The target is the DUF3895 domain-containing protein from Staphylococcus aureus.

Target sequence: KPVSIEKNISYQFLSFVEQEFIFQFIQNVNSVSVRQLCEFMIKEVGSLDKRYLTGKPHIYVHVCSYLDFLVTQGKLSYIENLDYIDRIYYIESDIS

Starting minibinder sequence: MSLREAFVRMVFILEMNEGPPEKLVETVERGYLALKKGELTREQAEMVYNALFSLYKKGYFSEKQKKDAEELLEELKKFINQ

A model of the two together, with the target as the first chain:
Amino acid sequence: KPVSIEKNISYQFLSFVEQEFIFQFIQNVNSVSVRQLCEFMIKEVGSLDKRYLTGKPHIYVHVCSYLDFLVTQGKLSYIENLDYIDRIYYIESDIS
Amino acid sequence: MSLREAFVRMVFILEMNEGPPEKLVETVERGYLALKKGELTREQAEMVYNALFSLYKKGYFSEKQKKDAEELLEELKKFINQ
């Protein structure tokens, strides 16, 4: 029976180049704004520049999915609060 | 809860979900932007209500998100009928 669909995590909608960009980006900061990271991705690695009327990039959800994966590995955290405008992830100490 | 609070929660949910038809999402977003400017009209609120109700009935929301949708629907109804 095919059960492969569970292997397609939302962040896999990001290209390898995009995932690598995010990974390298977080090595150099103590925190990251997802909206700002999306802007850098659009500008620097050609990520899809499609936006909601509020200005939020469509890739925002995919970036959050990738960063959430890193949270499950203990590499990042975020404050579960009123972050409806923008989510901020905090880089946990040594990611080595 | 206030109409503004219910609105922002729903906009966030819609913008984290790629399934809903873009035109319906935009209708909700335009209503929210109008509300922020103090310019939401009864007619715009009715358009938002109808768009959101359509999304609700078509099953675009998880059980948790349905409660947020129901809250905005109720606040919109109050606004429309005042």

All structures and binding effects here are computed estimates that await experimental confirmation.

## Mutant 1

Binder glutamate 18, hydrogen-bonded to target His62, changes to aspartate, and arginine 30, against target Leu53, to glutamine. The predicted effect on binding, relative to the starting design, is to reduce it. No reliable pose emerges, but aspartate may be too short to reach His62. The starting sequence remains the working design.

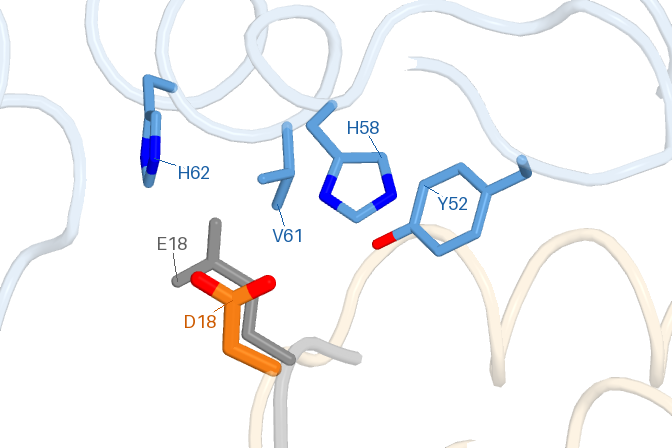
Binder glutamate 18 to aspartate near target Val61 and His62, with the old side chain gray, the new one orange and target residues blue. Each close-up shows one of several predicted models, with close polar atoms joined by dashes; the description keeps to bonds found in a majority of the models.

## Mutant 2

Binder leucine 14, with no stable target contact, changes to glutamate, and arginine 30, against target Leu53, to leucine. The mutant shows much poorer predicted binding. Its placement is uncertain, though a charge at position 14 could disturb the binder's own packing.

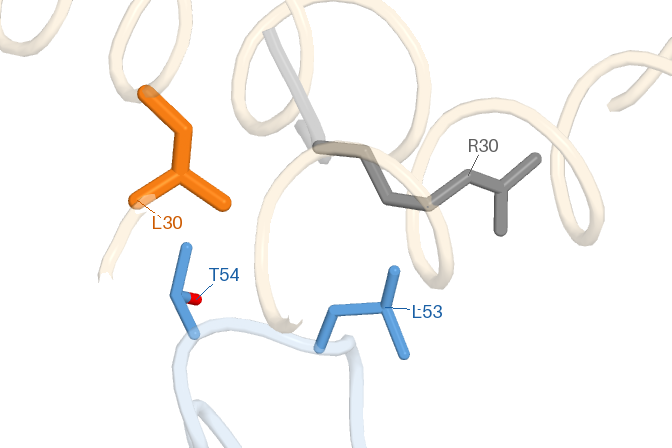
Binder arginine 30 to leucine, overlaid on the earlier pose, near target Leu53 and Thr54.

## Mutant 3

Binder phenylalanine 12 changes to leucine, glutamate 15 to proline and leucine 33 to asparagine. Phe12 touches target Tyr84 and Leu33 target Leu53, while Glu15 bonds with target Tyr52, Thr54 and Lys56. The computed binding verdict is strongly unfavorable. New contacts cannot be assigned, but proline probably distorts the first helix while removing the acid's polar network.

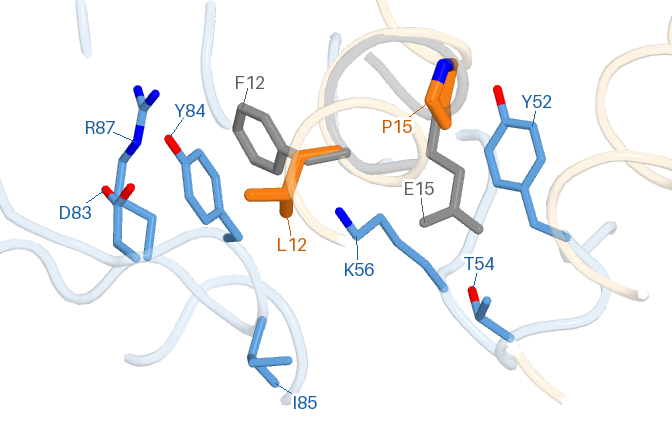
Binder phenylalanine 12 to leucine and glutamate 15 to proline, overlaid on the earlier pose, near target Tyr52, Lys56 and Tyr84.

## Mutant 4

Binder phenylalanine 12 changes to tryptophan, glutamate 22 to isoleucine and glutamate 26 to phenylalanine. The originals contact target Tyr84, Lys50 and Leu53, respectively. Engineered into the working design, these substitutions are predicted to loosen binding. The geometry is unresolved, leaving added bulk and loss of the Lys50 salt bridge as possible causes.

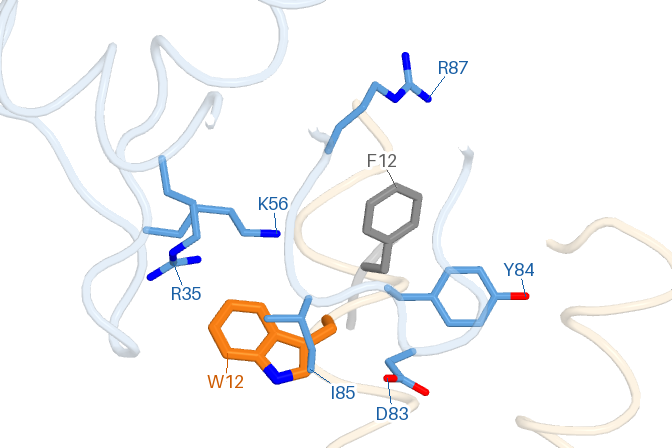
Binder phenylalanine 12 to tryptophan near target Lys56, Tyr84 and Arg87.

## Mutant 5

Binder arginine 9 and glutamate 18 both change to tyrosine, and glutamate 26 to lysine. Arg9 touches target Tyr84, Glu18 target Val61 and His62, and Glu26 target Leu53. In expected binding, the mutant is inferior to the working design. No dependable pose is available to explain why.

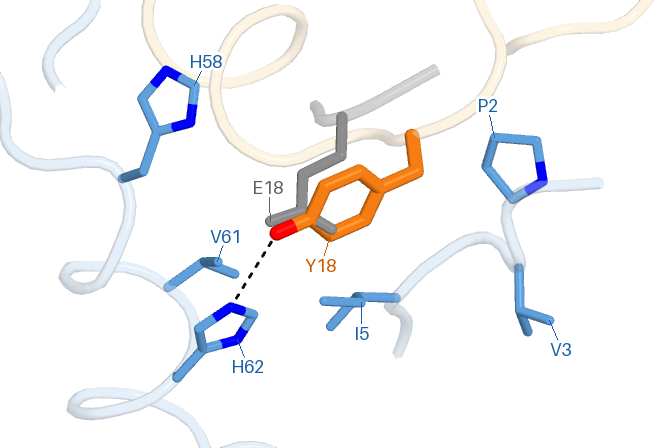
Binder glutamate 18 to tyrosine near target His58, Val61 and His62.

## Mutant 6

Binder leucine 14 changes to phenylalanine, glutamate 26 to aspartate and arginine 30 to glycine. Only the latter two steadily touch the target, at Leu53. The modelled effect is to reduce binding sharply. The pose is uncertain, but aspartate and glycine may destabilize the second helix and cover Leu53 less well.

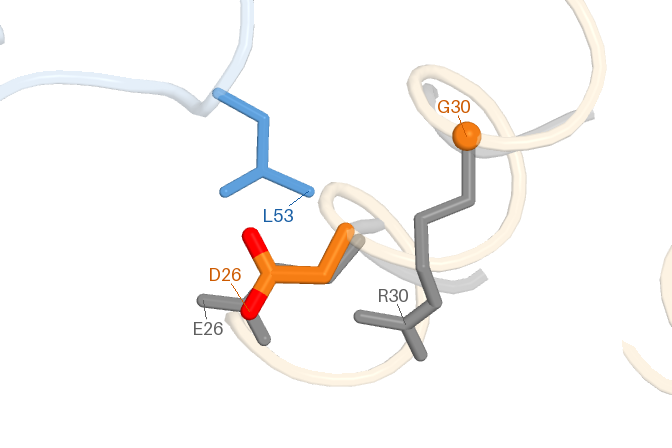
Binder glutamate 26 to aspartate and arginine 30 to glycine, overlaid on the earlier pose, near target Leu53.

## Mutant 7

Binder glutamate 18 changes to methionine, proline 20 to isoleucine and serine 54 to asparagine. Only Glu18 consistently meets the target, at Val61 and His62. The mutant shows better predicted binding and becomes the working design.

Met18 gives up the His62 hydrogen bond but packs against target Phe13, Val61 and His62, and binder Arg9 gains a hydrogen bond to target Tyr84. Broader nonpolar contact may help, although Ile20 and Asn54 could contribute from outside the interface.

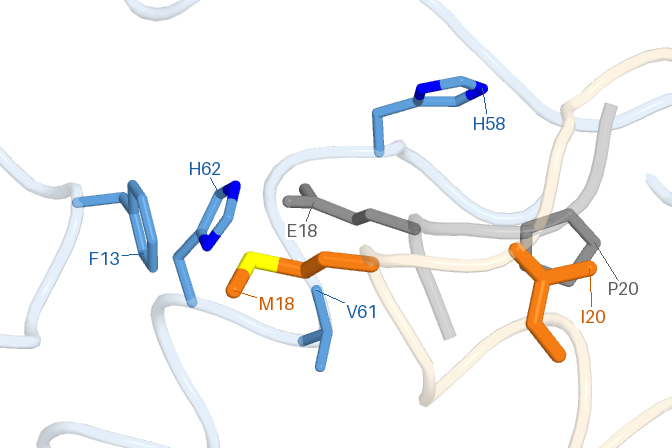
Binder glutamate 18 to methionine and proline 20 to isoleucine, with target Phe13, Val61 and His62.

## Mutant 8

Binder valine 8 changes to alanine, methionine 18 back to glutamate and glutamate 39 to lysine. Val8 rests on target Tyr84 and Met18 on target Phe13, Val61 and His62, while Glu39 has no regular partner. For this combination, the computed binding verdict is favorable, and all three substitutions carry forward.

Glu18 regains its His62 hydrogen bond, Ala8 only grazes target Asp83 and Tyr84, and binder Phe12 reaches target Ile85. The binder loses the Arg9 hydrogen bond, the Glu22 salt bridge and Val25 packing against target Tyr52. These mixed changes do not clearly explain the gain.

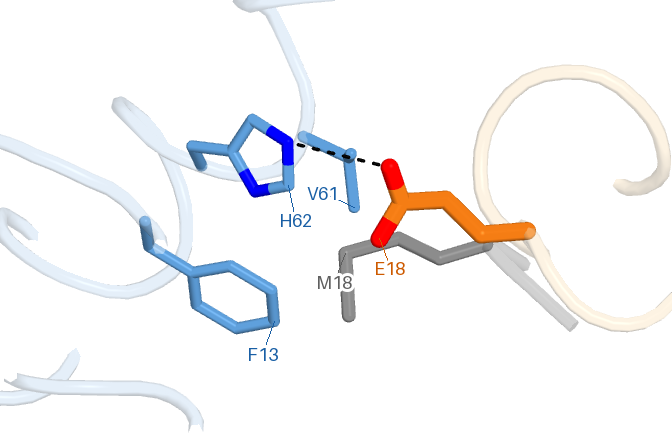
Binder methionine 18 to glutamate near target Phe13, Val61 and His62.

## Mutant 9

Binder methionine 16 changes to isoleucine, glutamate 18 to histidine and glutamate 26 to phenylalanine. Met16 lies against target Tyr60, Val61 and Cys64, Glu18 bonds to target His62, and Glu26 touches target Leu53. Introduced into the working design, the substitutions greatly loosen predicted binding. No pose is well defined, but branched isoleucine may fit poorly where flexible methionine sits.

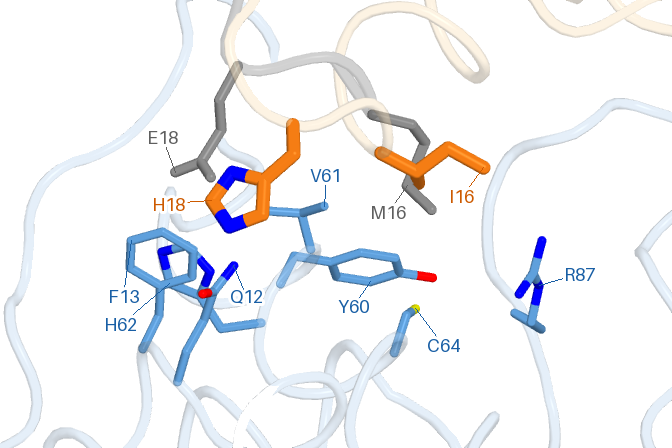
Binder methionine 16 to isoleucine and glutamate 18 to histidine near target Tyr60, Val61, His62 and Cys64.

## Mutant 10

Binder valine 11, which brushes target Thr54, changes to asparagine, and glutamate 18, on target Val61 and His62, to isoleucine. In modelled binding, the mutant is far inferior to the working design. Asn11 remains marginal, and Ile18 retains only Val61. Losing His62 may matter, as may asparagine's low helix propensity.

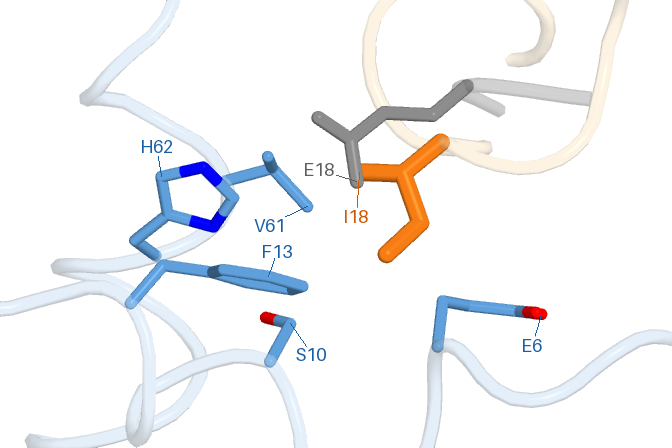
Binder glutamate 18 to isoleucine near target Phe13, Val61 and His62.

## Mutant 11

Binder phenylalanine 12 changes to valine, methionine 16 to leucine and glutamate 18 to arginine. Phe12 contacts target Tyr84 and Ile85, and the others meet the target helix around Val61. The predicted effect is a large reduction in binding. New contacts are undetermined, though altered packing at both patches is a plausible cause.

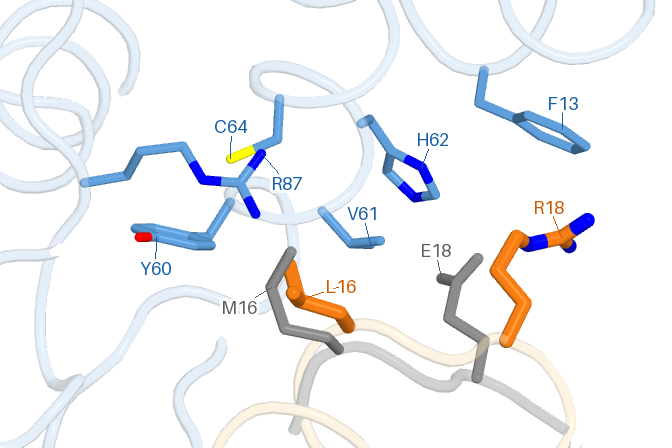
Binder glutamate 18 to arginine and methionine 16 to leucine near target Tyr60, Val61, His62 and Cys64.

## Mutant 12

Binder glutamate 15 changes to lysine, glutamate 22 to arginine and glutamate 29 to aspartate. Glu15 pairs with target Lys56, Glu22 skims target Lys50, and Glu29 lies against target Tyr52 and Leu53. The mutant shows much poorer computed binding. It cannot be placed reliably, but the target lysines would likely repel the new positive charges.

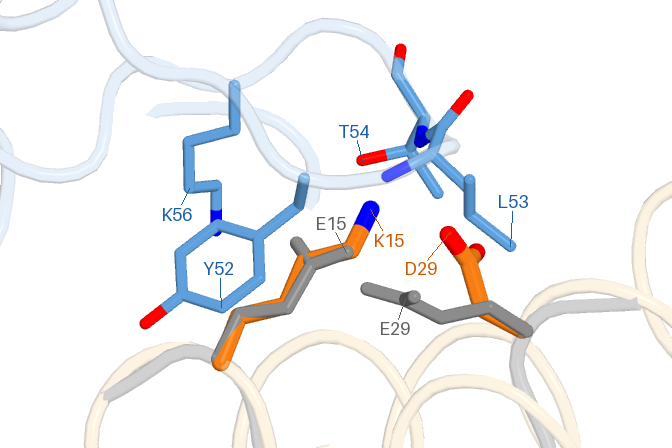
Binder glutamate 15 to lysine and glutamate 29 to aspartate, overlaid on the earlier pose, near target Tyr52, Leu53 and Lys56.

## Mutant 13

Binder glutamate 15 changes to isoleucine, glutamate 26 to leucine and leucine 33 to isoleucine. Glu15 engages target Tyr52, Thr54 and Lys56, and the others touch target Leu53. Here the predicted binding verdict is strongly unfavorable. The arrangement is unclear, but loss of the position 15 carboxylate is again a likely factor.

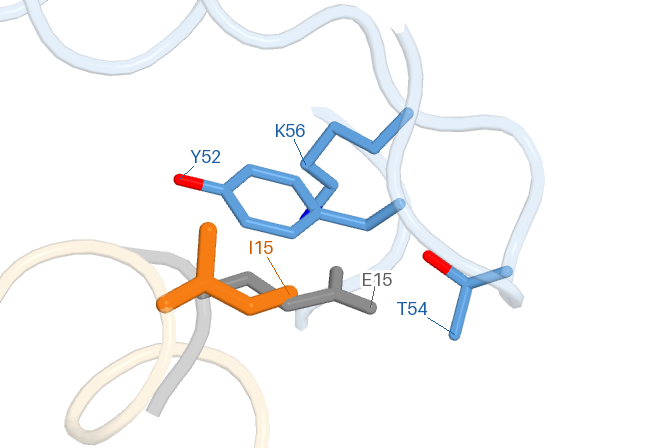
Binder glutamate 15 to isoleucine near target Tyr52, Thr54 and Lys56.

## Mutant 14

Binder alanine 6, with no lasting target contact, changes to glutamate, and phenylalanine 12, against target Tyr84 and Ile85, to aspartate. Built into the working design, the pair is predicted to tighten binding, and both are kept.

Asp12 forms a salt bridge with target Lys56 and a hydrogen bond with target Asn81 while still touching Tyr84, which binder Ala8 now also packs against. An acid probably suits these polar neighbors better than the hydrophobic residues tried here. Glu6 stays off the interface, though its effect is not isolated.

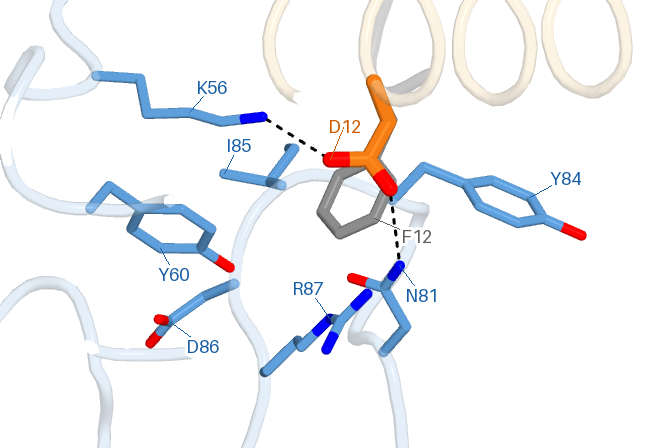
Binder phenylalanine 12 to aspartate near target Lys56, Asn81 and Tyr84.

## Mutant 15

Binder aspartate 12 changes to leucine, glutamate 29 to valine and leucine 33 to methionine. Asp12 bonds with target Lys56 and Asn81, and the others both touch target Leu53. In expected binding, the mutant falls far below the working design. Its pose is unsettled, but leucine can form neither polar bond, which probably contributes.

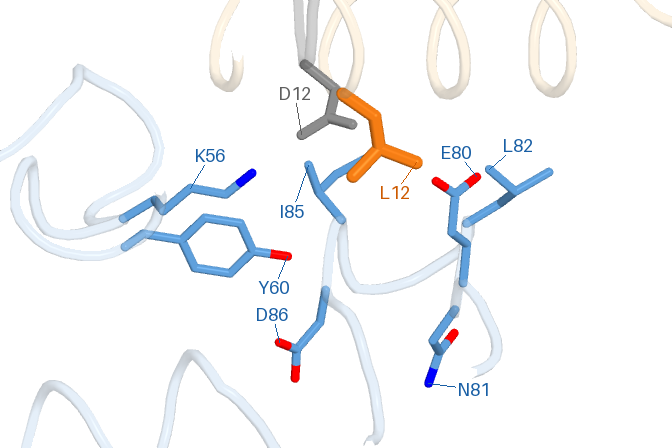
Binder aspartate 12 to leucine near target Lys56 and Asn81.

## Mutant 16

Binder glycine 19 changes to lysine, leucine 24 to aspartate and lysine 67 to glutamate. None of the originals holds a target contact. The computed effect is to improve binding, and all three join the working design. The new residues also lack steady partners, so contacts do not explain the result.

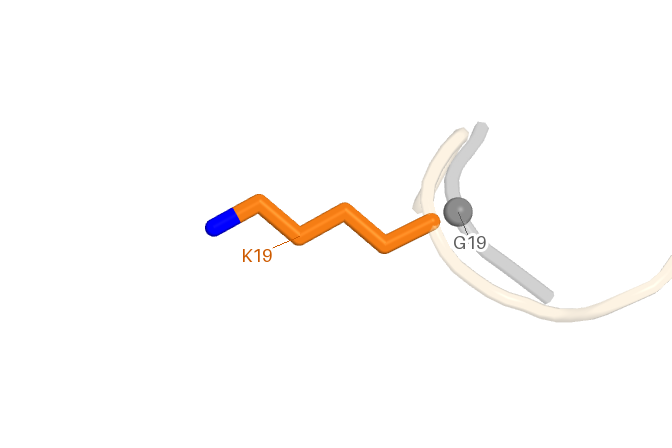
Binder glycine 19 to lysine, with no target residue close enough to draw.

## Mutant 17

Binder methionine 1 changes to alanine, and alanine 8 and glutamate 18 both to methionine. Met1 and Ala8 touch target Tyr84, and Glu18 hydrogen-bonds to target His62. The mutant shows much poorer predicted binding.

Ala1 loses Tyr84 while Met8 keeps it, Met18 touches target Val61 and His62 without a hydrogen bond, and binder Asp12 loses its bond to target Asn81. These losses may add up. Met18 also appears in an improved mutant, so it cannot be singled out.

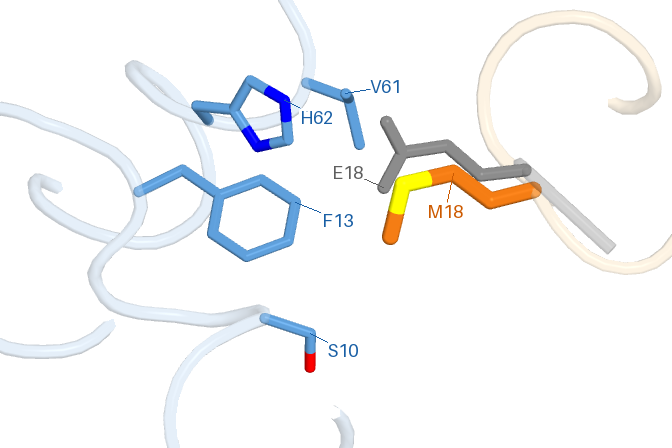
Binder glutamate 18 to methionine near target Phe13, Val61 and His62.

## Resulting design and target preferences

Mutant 16 is the best design overall, with far better predicted binding than the start. It carries Glu6, Ala8, Asp12, Lys19, Ile20, Asp24, Lys39, Asn54 and Glu67.

Final sequence: MSLREEFARMVDILEMNEKIPEKDVETVERGYLALKKGKLTREQAEMVYNALFNLYKKGYFSEKQKEDAEELLEELKKFINQ

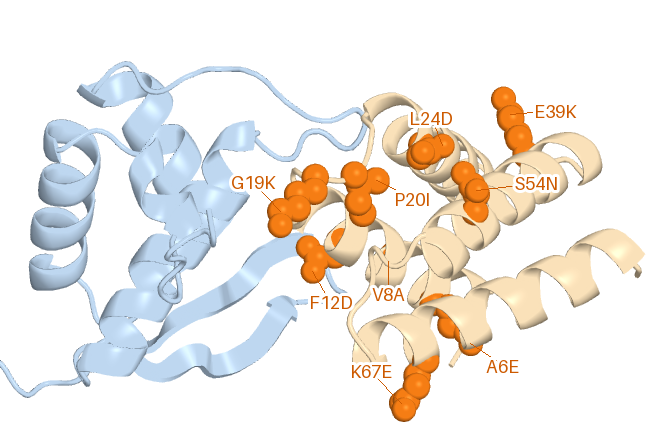
The final complex, with the target pale blue, the binder pale orange and side chains that differ from the start as orange spheres.

The predictions favor two binder acids around target Lys56: Asp12, which also bonds to target Asn81, and Glu15, which also bonds to target Tyr52 and Thr54. They favor flexible, nonpolar methionine at binder position 16, against target Tyr60, Val61 and Cys64. Position 18 appears to need a long, unbranched side chain reaching target Val61 and His62, with glutamate better supported than methionine. Binder Met1, Ala8 and Arg9 pack around target Tyr84, while the helix-friendly side chains of binder Glu26, Glu29, Arg30 and Leu33 cover target Leu53.

The predictions disfavor hydrophobic residues at binder position 12, loss of the acid at 15, branching at 16, and short, branched, aromatic or basic residues at 18. They also argue against proline or glycine in the contact helices and against reshaping the face that meets target Leu53. Because every mutant combines substitutions, each of these preferences remains an inference.